Side-chain substitutions in a minibinder for the Shiga toxin A subunit

A glycine lies in an exposed strand of the bacterial Shiga toxin A subunit, and because it has no side chain, a binder can approach the backbone there closely.

Target sequence: MKLKYLPPLLLSLVSAPLFAAPDIVGECSKPGRSVDREMQIVMEHTLHIDMKQIDESKTKTEILSAQPAGELLISQLAQETYDSLTDKSKSSPESYKKLFSVNPPYNLVLRITYVNRDNKKNIFIASGLADKDECSVHFNGWLTEQREF

Starting 65-residue minibinder: MKIIPHLPDGDDNPSPRQVDFFAYFLVSMVKAARAGKSKYTEEEAQAVADDFEKKHPDKLKEVLN

Computed backbone of the complex, before any changes:
């Protein structure tokens, strides 16, 4: 009697809850986050698109690639981060390389669809680095797949 | 389908580091096409990569796995 009311609940609780850890790939890939924000800046300032026409409720992102940065990419990011410092006296490129190697940023490649109020579509493929602390670590560039406005 | 690449520093004189970041992006593009995750074909992605290779010899080889 004693074990029949306890084991099912305890086994459920003890079966190691594989609850979703915070998913930086999923969070940073949402519309309005890192790569989408950078792409919208490009559309406004480089492509001269009137952003008021965009129906933001129809913006869609698709993850094409989400891989941890490899050693060469980490080295380039570490050097860039070091070069950007105002005070370099207490760091080195190698200290940043070690830091990034522990928790490598993800190299995100997203396919992003924008829809305007005339139901015309712009489709871009854009890439950026994201980590556990920041969705906007680095913007790598974009490709135009389709441009209707 | 015509895929047009754009580096964030722009066009004719990208920084060497921006070239490296973009090379990783293009490798990921080709891999996504091979996996069937895109509407562009591997041949279309490879064409973009080939044009990049002409401007930046050996860069994609350096970052390919």
């Amino acid at each position: 009697m004693k074990l029949k009311y306890l084991p099912p609940l305890l086994l459920s609780l003890v079966s190691a809850p594989l609850f979703a850890a915070p998913d930086i790939v999923g969070e940073c890939s949402k519309p309005g986050r890192s790569v989408d924000r950078e792409m919208q800046i490009v559309m406004e300032h480089t492509l001269h698109i009137d952003m008021k026409q965009i129906d933001e409720s129809k913006t869609k992102t698709e993850i094409l690639s989400a891989q941890p940065a490899g050693e060469l990419l980490i080295s380039q990011l570490a050097q860039e981060t070091y070069d950007s410092l105002t005070d370099k006296s207490k760091s080195s490129p190698e200290s940043y390389k070690k830091l990034f190697s522990v928790n490598p940023p993800y190299n995100l490649v997203l396919r992003i669809t924008y829809v305007n109020r005339d139901n015309k579509k712009n489709i871009f493929i854009a890439s950026g680095l994201a980590d556990k602390d920041e969705c906007s670590v680095h913007f790598n560039g974009w490709l135009t797949e389709q441009r209707e406005f | 389908m015509k895929i047009i690449p754009h580096l964030p520093d722009g066009d004719d004189n990208p920084s060497p580091r921006q070239v490296d970041f973009f090379a990783y992006f293009l490798v990921s593009m080709v891999k996504a096409a091979r996996a069937g995750k895109s509407k562009y074909t591997e041949e279309e992605a490879q064409a973009v990569a080939d044009d990049f290779e002409k401007k930046h010899p050996d860069k994609l080889k350096e970052v390919l796995n």

In the starting model, the binder's first helix laid Phe22 and Phe25 against this glycine, Gly141, and also met the target helix bearing Leu73 and Gln76. A short binder strand paired with the backbone of target Trp142 and Thr144. All structures and binding effects described here were computed, and experiments would be needed to confirm them. Each variant was made from the current lead, initially the starting design, and compared with it.

S28N replaced a serine in the first helix that only grazed target Ser65, Asn107 and Val109. The substitution was computed to be about neutral and was not kept. Asparagine brushed the same residues and target Gln67, apparently adding little, while binder Tyr24 lost contact with target Leu72.

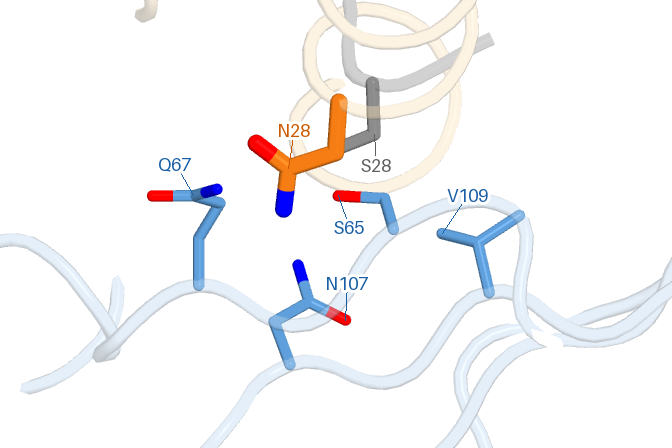
S28N beside target Ser65, Gln67, Asn107 and Val109, with the old side chain gray, the new one orange and target residues blue. Each close-up shows one of several predicted models, with close polar atoms joined by dashes; the text counts only contacts that most of the models share.

F25W and E62L were made together. Binder Phe25 lay against target Val109, Ile125 to Ser127, and Gly141 to Leu143, whereas binder Glu62, in the third helix, scarcely reached target Leu72. The variant underperformed greatly in silico and gave no reliable binding pose. Tryptophan may have been too bulky for the site, although its effect was not isolated.

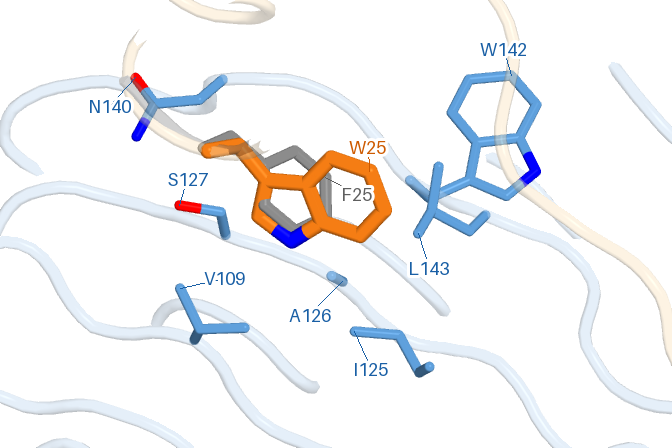
F25W laid onto the earlier design's pose, near target Val109, Ile125, Trp142 and Leu143.

I3L altered a loop residue near the binder's amino terminus that rested on target Leu143. This variant outperformed the starting design in silico and became the current lead. Leucine reached target Ile125 and Glu145 as well, and binder Pro8 gained contact with target Phe139. Branching farther from the backbone probably suited this surface better.

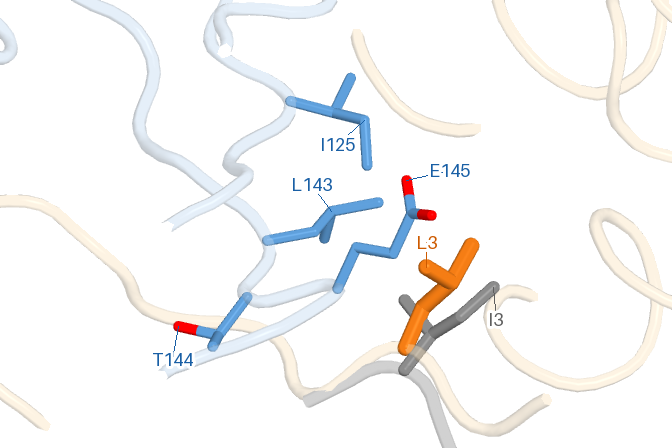
I3L with target Ile125, Leu143, Thr144 and Glu145.

P8E replaced the loop proline lying across target Phe139, Asn140 and Gly141. It was computed to be unfavorable. Glutamate merely skimmed target Trp142, and binder Tyr40 lost hydrogen bonds to target Arg111 and Glu145. The compact, rigid ring likely fitted the strand better than a flexible, charged chain, and Pro8 stayed.

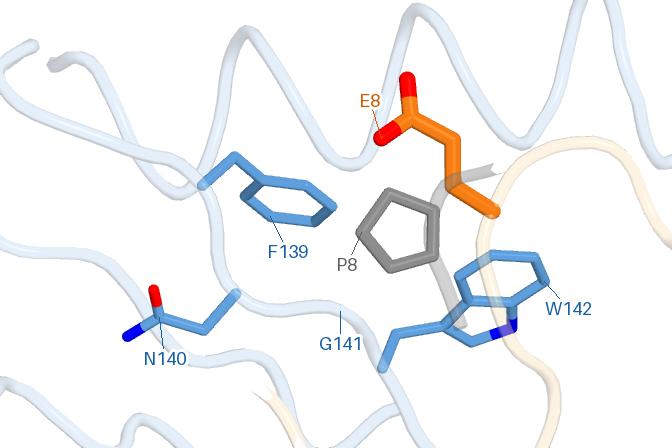
P8E with target Phe139, Asn140, Gly141 and Trp142.

Y24H changed a first-helix tyrosine that leaned on target Leu72 and Leu73. The variant outperformed the current lead by a wide margin in silico and replaced it. Histidine preserved both leucine contacts and formed a hydrogen bond to target Gln76, which lost its bond to binder Asp20. The smaller, polar ring seemed well matched to a spot where leucines adjoin an amide.

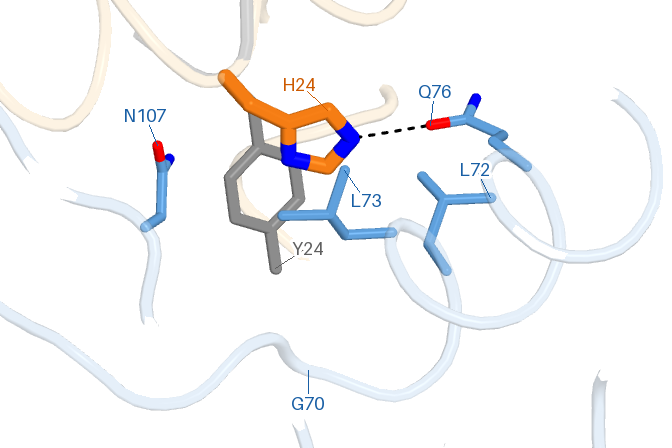
Y24H near target Leu72, Leu73, Gln76 and Asn107.

A32R was introduced farther along that helix, where alanine now touched target Leu64. It was computed to be strongly unfavorable, and the binder could not be placed with confidence. A space suited to a methyl group may have had no room for a long, charged side chain.

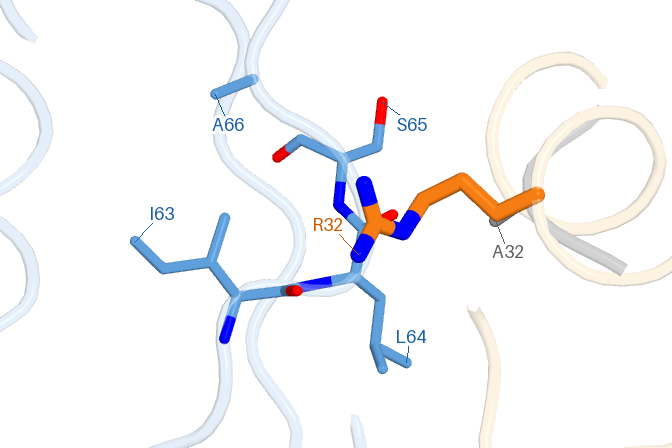
A32R laid onto the earlier design's pose, with target Ile63, Leu64, Ser65 and Ala66.

H24Q and K37G together replaced the histidine contacting target Leu72, Leu73 and Gln76 and a loop lysine that grazed target Leu64. The pair underperformed in silico. Binder Gln24 retained only the Leu73 contact, and Gly37 had no consistent partner. Losing the ring and its hydrogen bond was a plausible cause, but glycine might also have loosened the loop.

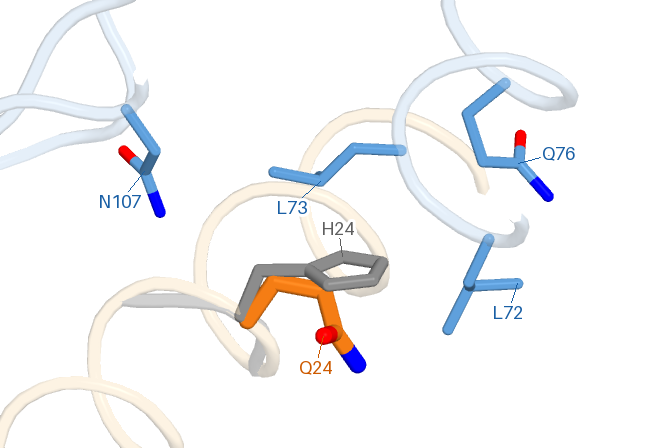
H24Q with target Leu72, Leu73, Gln76 and Asn107.

A32E put an acid in place of the alanine against target Leu64. This variant fell far short, underperforming the current lead in silico. Glutamate formed a salt bridge with target Arg111 but came near the like charge of target Glu62. The pose shifted, and binder Pro8, Asp20 and His24 each lost packing. With both charges disfavored, position 32 probably needed a small, nonpolar residue.

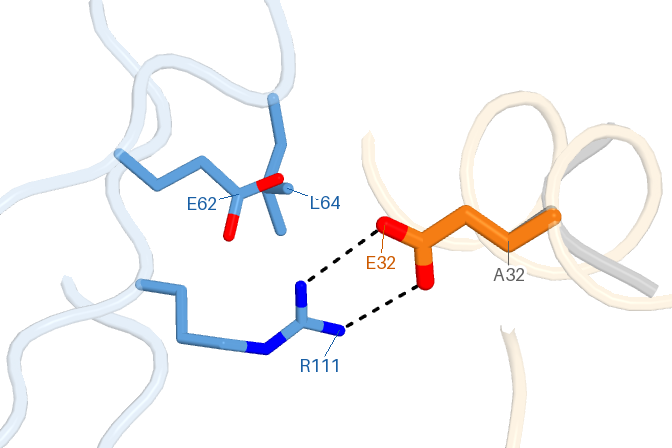
A32E with the old binder laid onto the new pose, near target Glu62, Leu64 and Arg111.

H6Y was combined with F25M. His6, in the binder strand, paired with the backbone of target Trp142, lay against Trp142 and Leu143, and hydrogen-bonded to Thr144, while binder Phe25 covered the neighboring sheet. The combination was computed to be highly unfavorable. Tyrosine kept only packing against Trp142, and methionine reached just target Ser127, Gly141 and Leu143. Either loss could have been responsible.

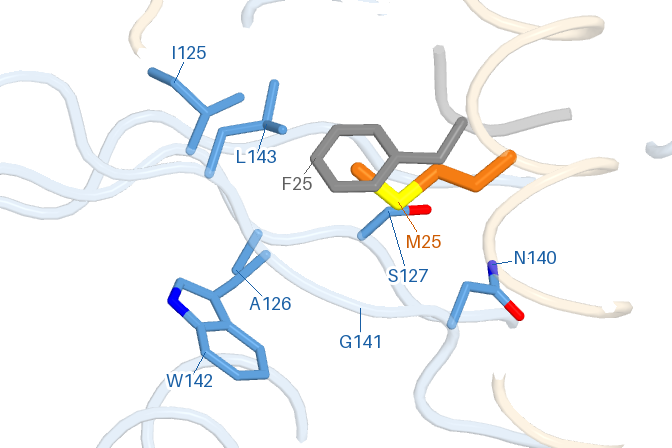
F25M near target Ile125, Ser127, Gly141 and Leu143.

H6M changed only the histidine that engaged target Trp142, Leu143 and Thr144. The variant underperformed severely in silico. Methionine made glancing contact with target Gly141 and Trp142, with neither of histidine's hydrogen bonds, suggesting that this side chain helped hold the strands together.

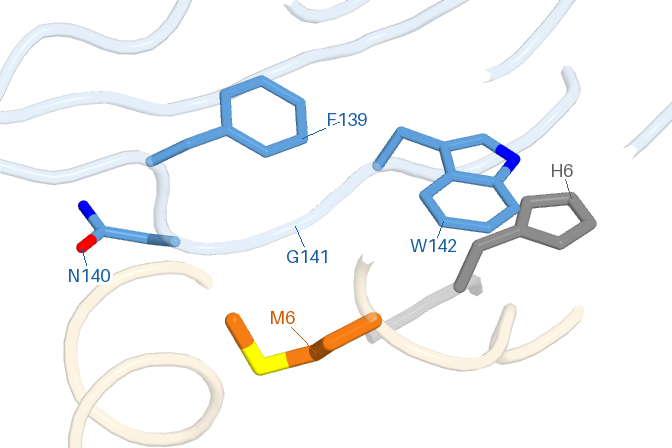
H6M with the old binder laid onto the new pose, near target Phe139, Asn140, Gly141 and Trp142.

H6N exchanged the same histidine for asparagine, a smaller polar residue. It too was computed to be strongly unfavorable. Asparagine touched target Trp142 but preserved neither the backbone pairing nor the bond to target Thr144, so polarity alone appeared insufficient.

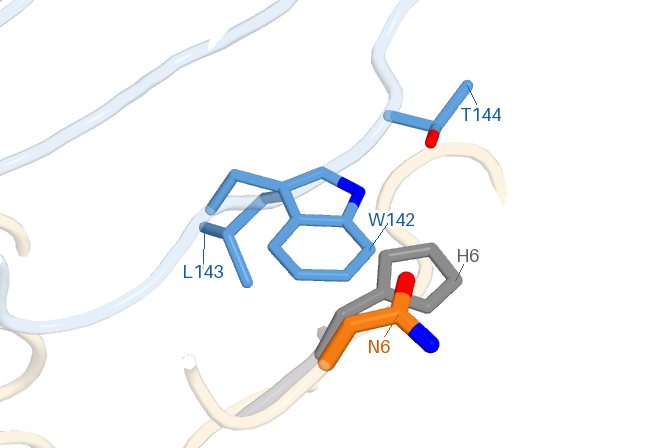
H6N with target Trp142, Leu143 and Thr144.

H6W placed a larger nitrogen-containing ring at this strand-pairing position. In silico, the variant underperformed by a large margin. Tryptophan rested against target Trp142, again without the hydrogen bonds. Taken together, the replacements implied that histidine's particular size and geometry mattered, and His6 remained.

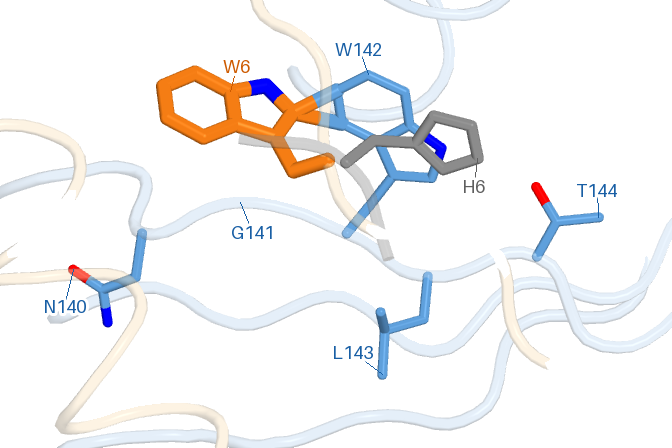
H6W along the target strand from Asn140 to Thr144.

Y40M replaced a binder loop tyrosine that lay on target Leu64 and Ile125. The substitution was computed to be unfavorable. Methionine kept only the Ile125 contact, and binder Met29 lost its own contact with that residue. The broad ring probably spanned this hydrophobic patch more fully.

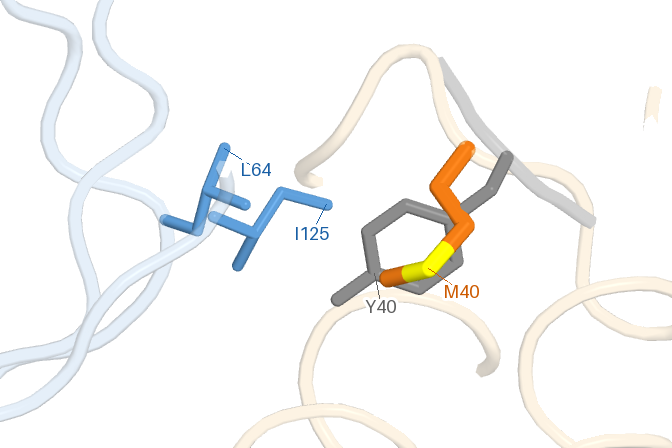
Y40M with target Leu64 and Ile125.

M29F and K39P were introduced together. Met29, in the first helix, touched target Ile125 and Leu143, while the loop residue Lys39 formed a salt bridge with target Glu62 but lay against the similarly charged target Arg111. The variant outperformed the current lead in silico, and both substitutions were carried forward. Phenylalanine added contact with target Leu64, proline settled against target Glu62 and Leu64, and binder Tyr40 gained packing and a hydrogen bond with Arg111. Fuller packing, a stiffer loop or relief of charge repulsion could each have contributed.

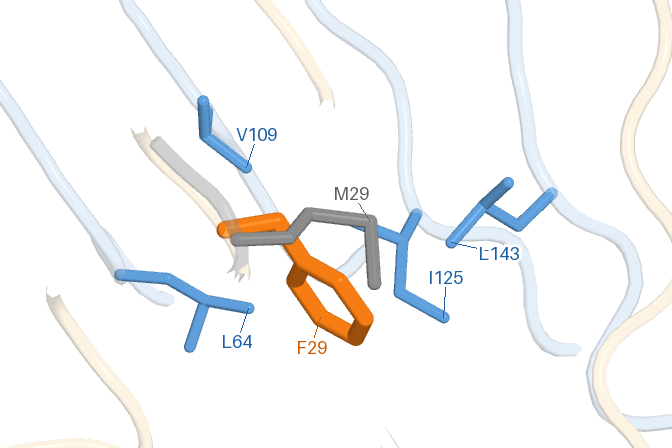
M29F with target Leu64, Val109, Ile125 and Leu143.

M1Q changed the binder's first residue, which rested on target Glu145. The variant performed about as well as the current lead in silico and was not adopted. Glutamine added a hydrogen bond to Glu145, perhaps offset by the loss of the salt bridge between binder Arg17 and target Asp83.

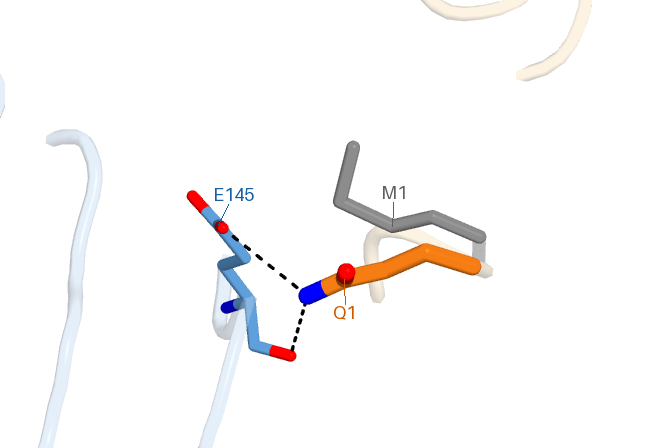
M1Q with target Glu145.

F29I replaced the phenylalanine spanning target Leu64, Ile125 and Leu143. It was computed to be roughly neutral, and Phe29 was retained. Isoleucine touched only Leu143, although binder Ala32 regained contact with Leu64. The ring thus seemed dispensable, hinting that K39P had contributed to the earlier gain, though it was never tested alone.

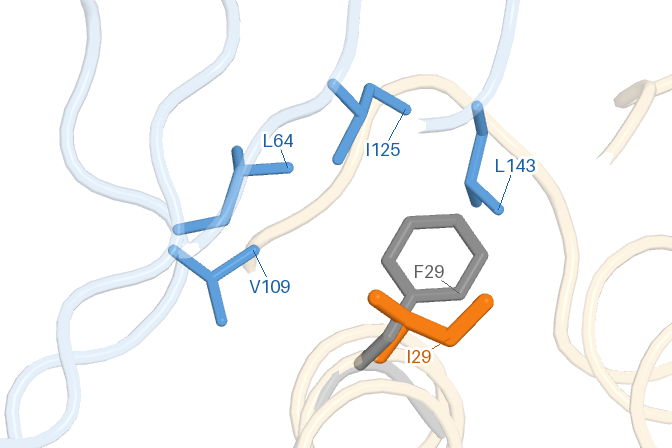
F29I with target Leu64, Val109, Ile125 and Leu143.

The best design overall carried I3L, Y24H, M29F and K39P. It far outperformed the starting design in silico, and its interface was predicted with confidence.

Final sequence: MKLIPHLPDGDDNPSPRQVDFFAHFLVSFVKAARAGKSPYTEEEAQAVADDFEKKHPDKLKEVLN

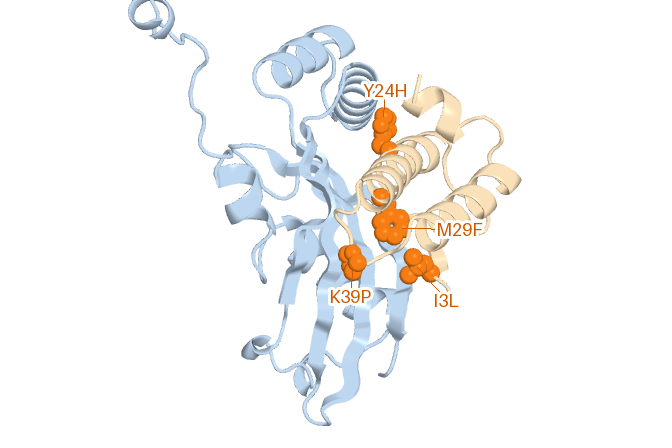
The whole final complex, with the target pale blue, the binder pale orange and side chains that differ from the start as orange spheres.

The predictions favored a binder that paired a strand with target Trp142 and Thr144 and covered the adjacent sheet with a helix. In and beside the binder strand, they preferred histidine at position 6, leucine at 3 and proline at 8. On the helix, they favored histidine at 24, bridging target Leu72, Leu73 and Gln76, and alanine at 32 against target Leu64. Phenylalanine appeared best at 25, although its replacements always came with another substitution, while position 29 accepted either phenylalanine or isoleucine. In the following loop, tyrosine was preferred at 40, and proline probably suited 39 near target Glu62 and Arg111. Binder positions 1 and 28 tolerated the amides tried. The changes to avoid, by these predictions, were replacing His6, placing a larger, charged residue at 32, and giving up the rings at 8 and 40, and probably those at 24 and 25.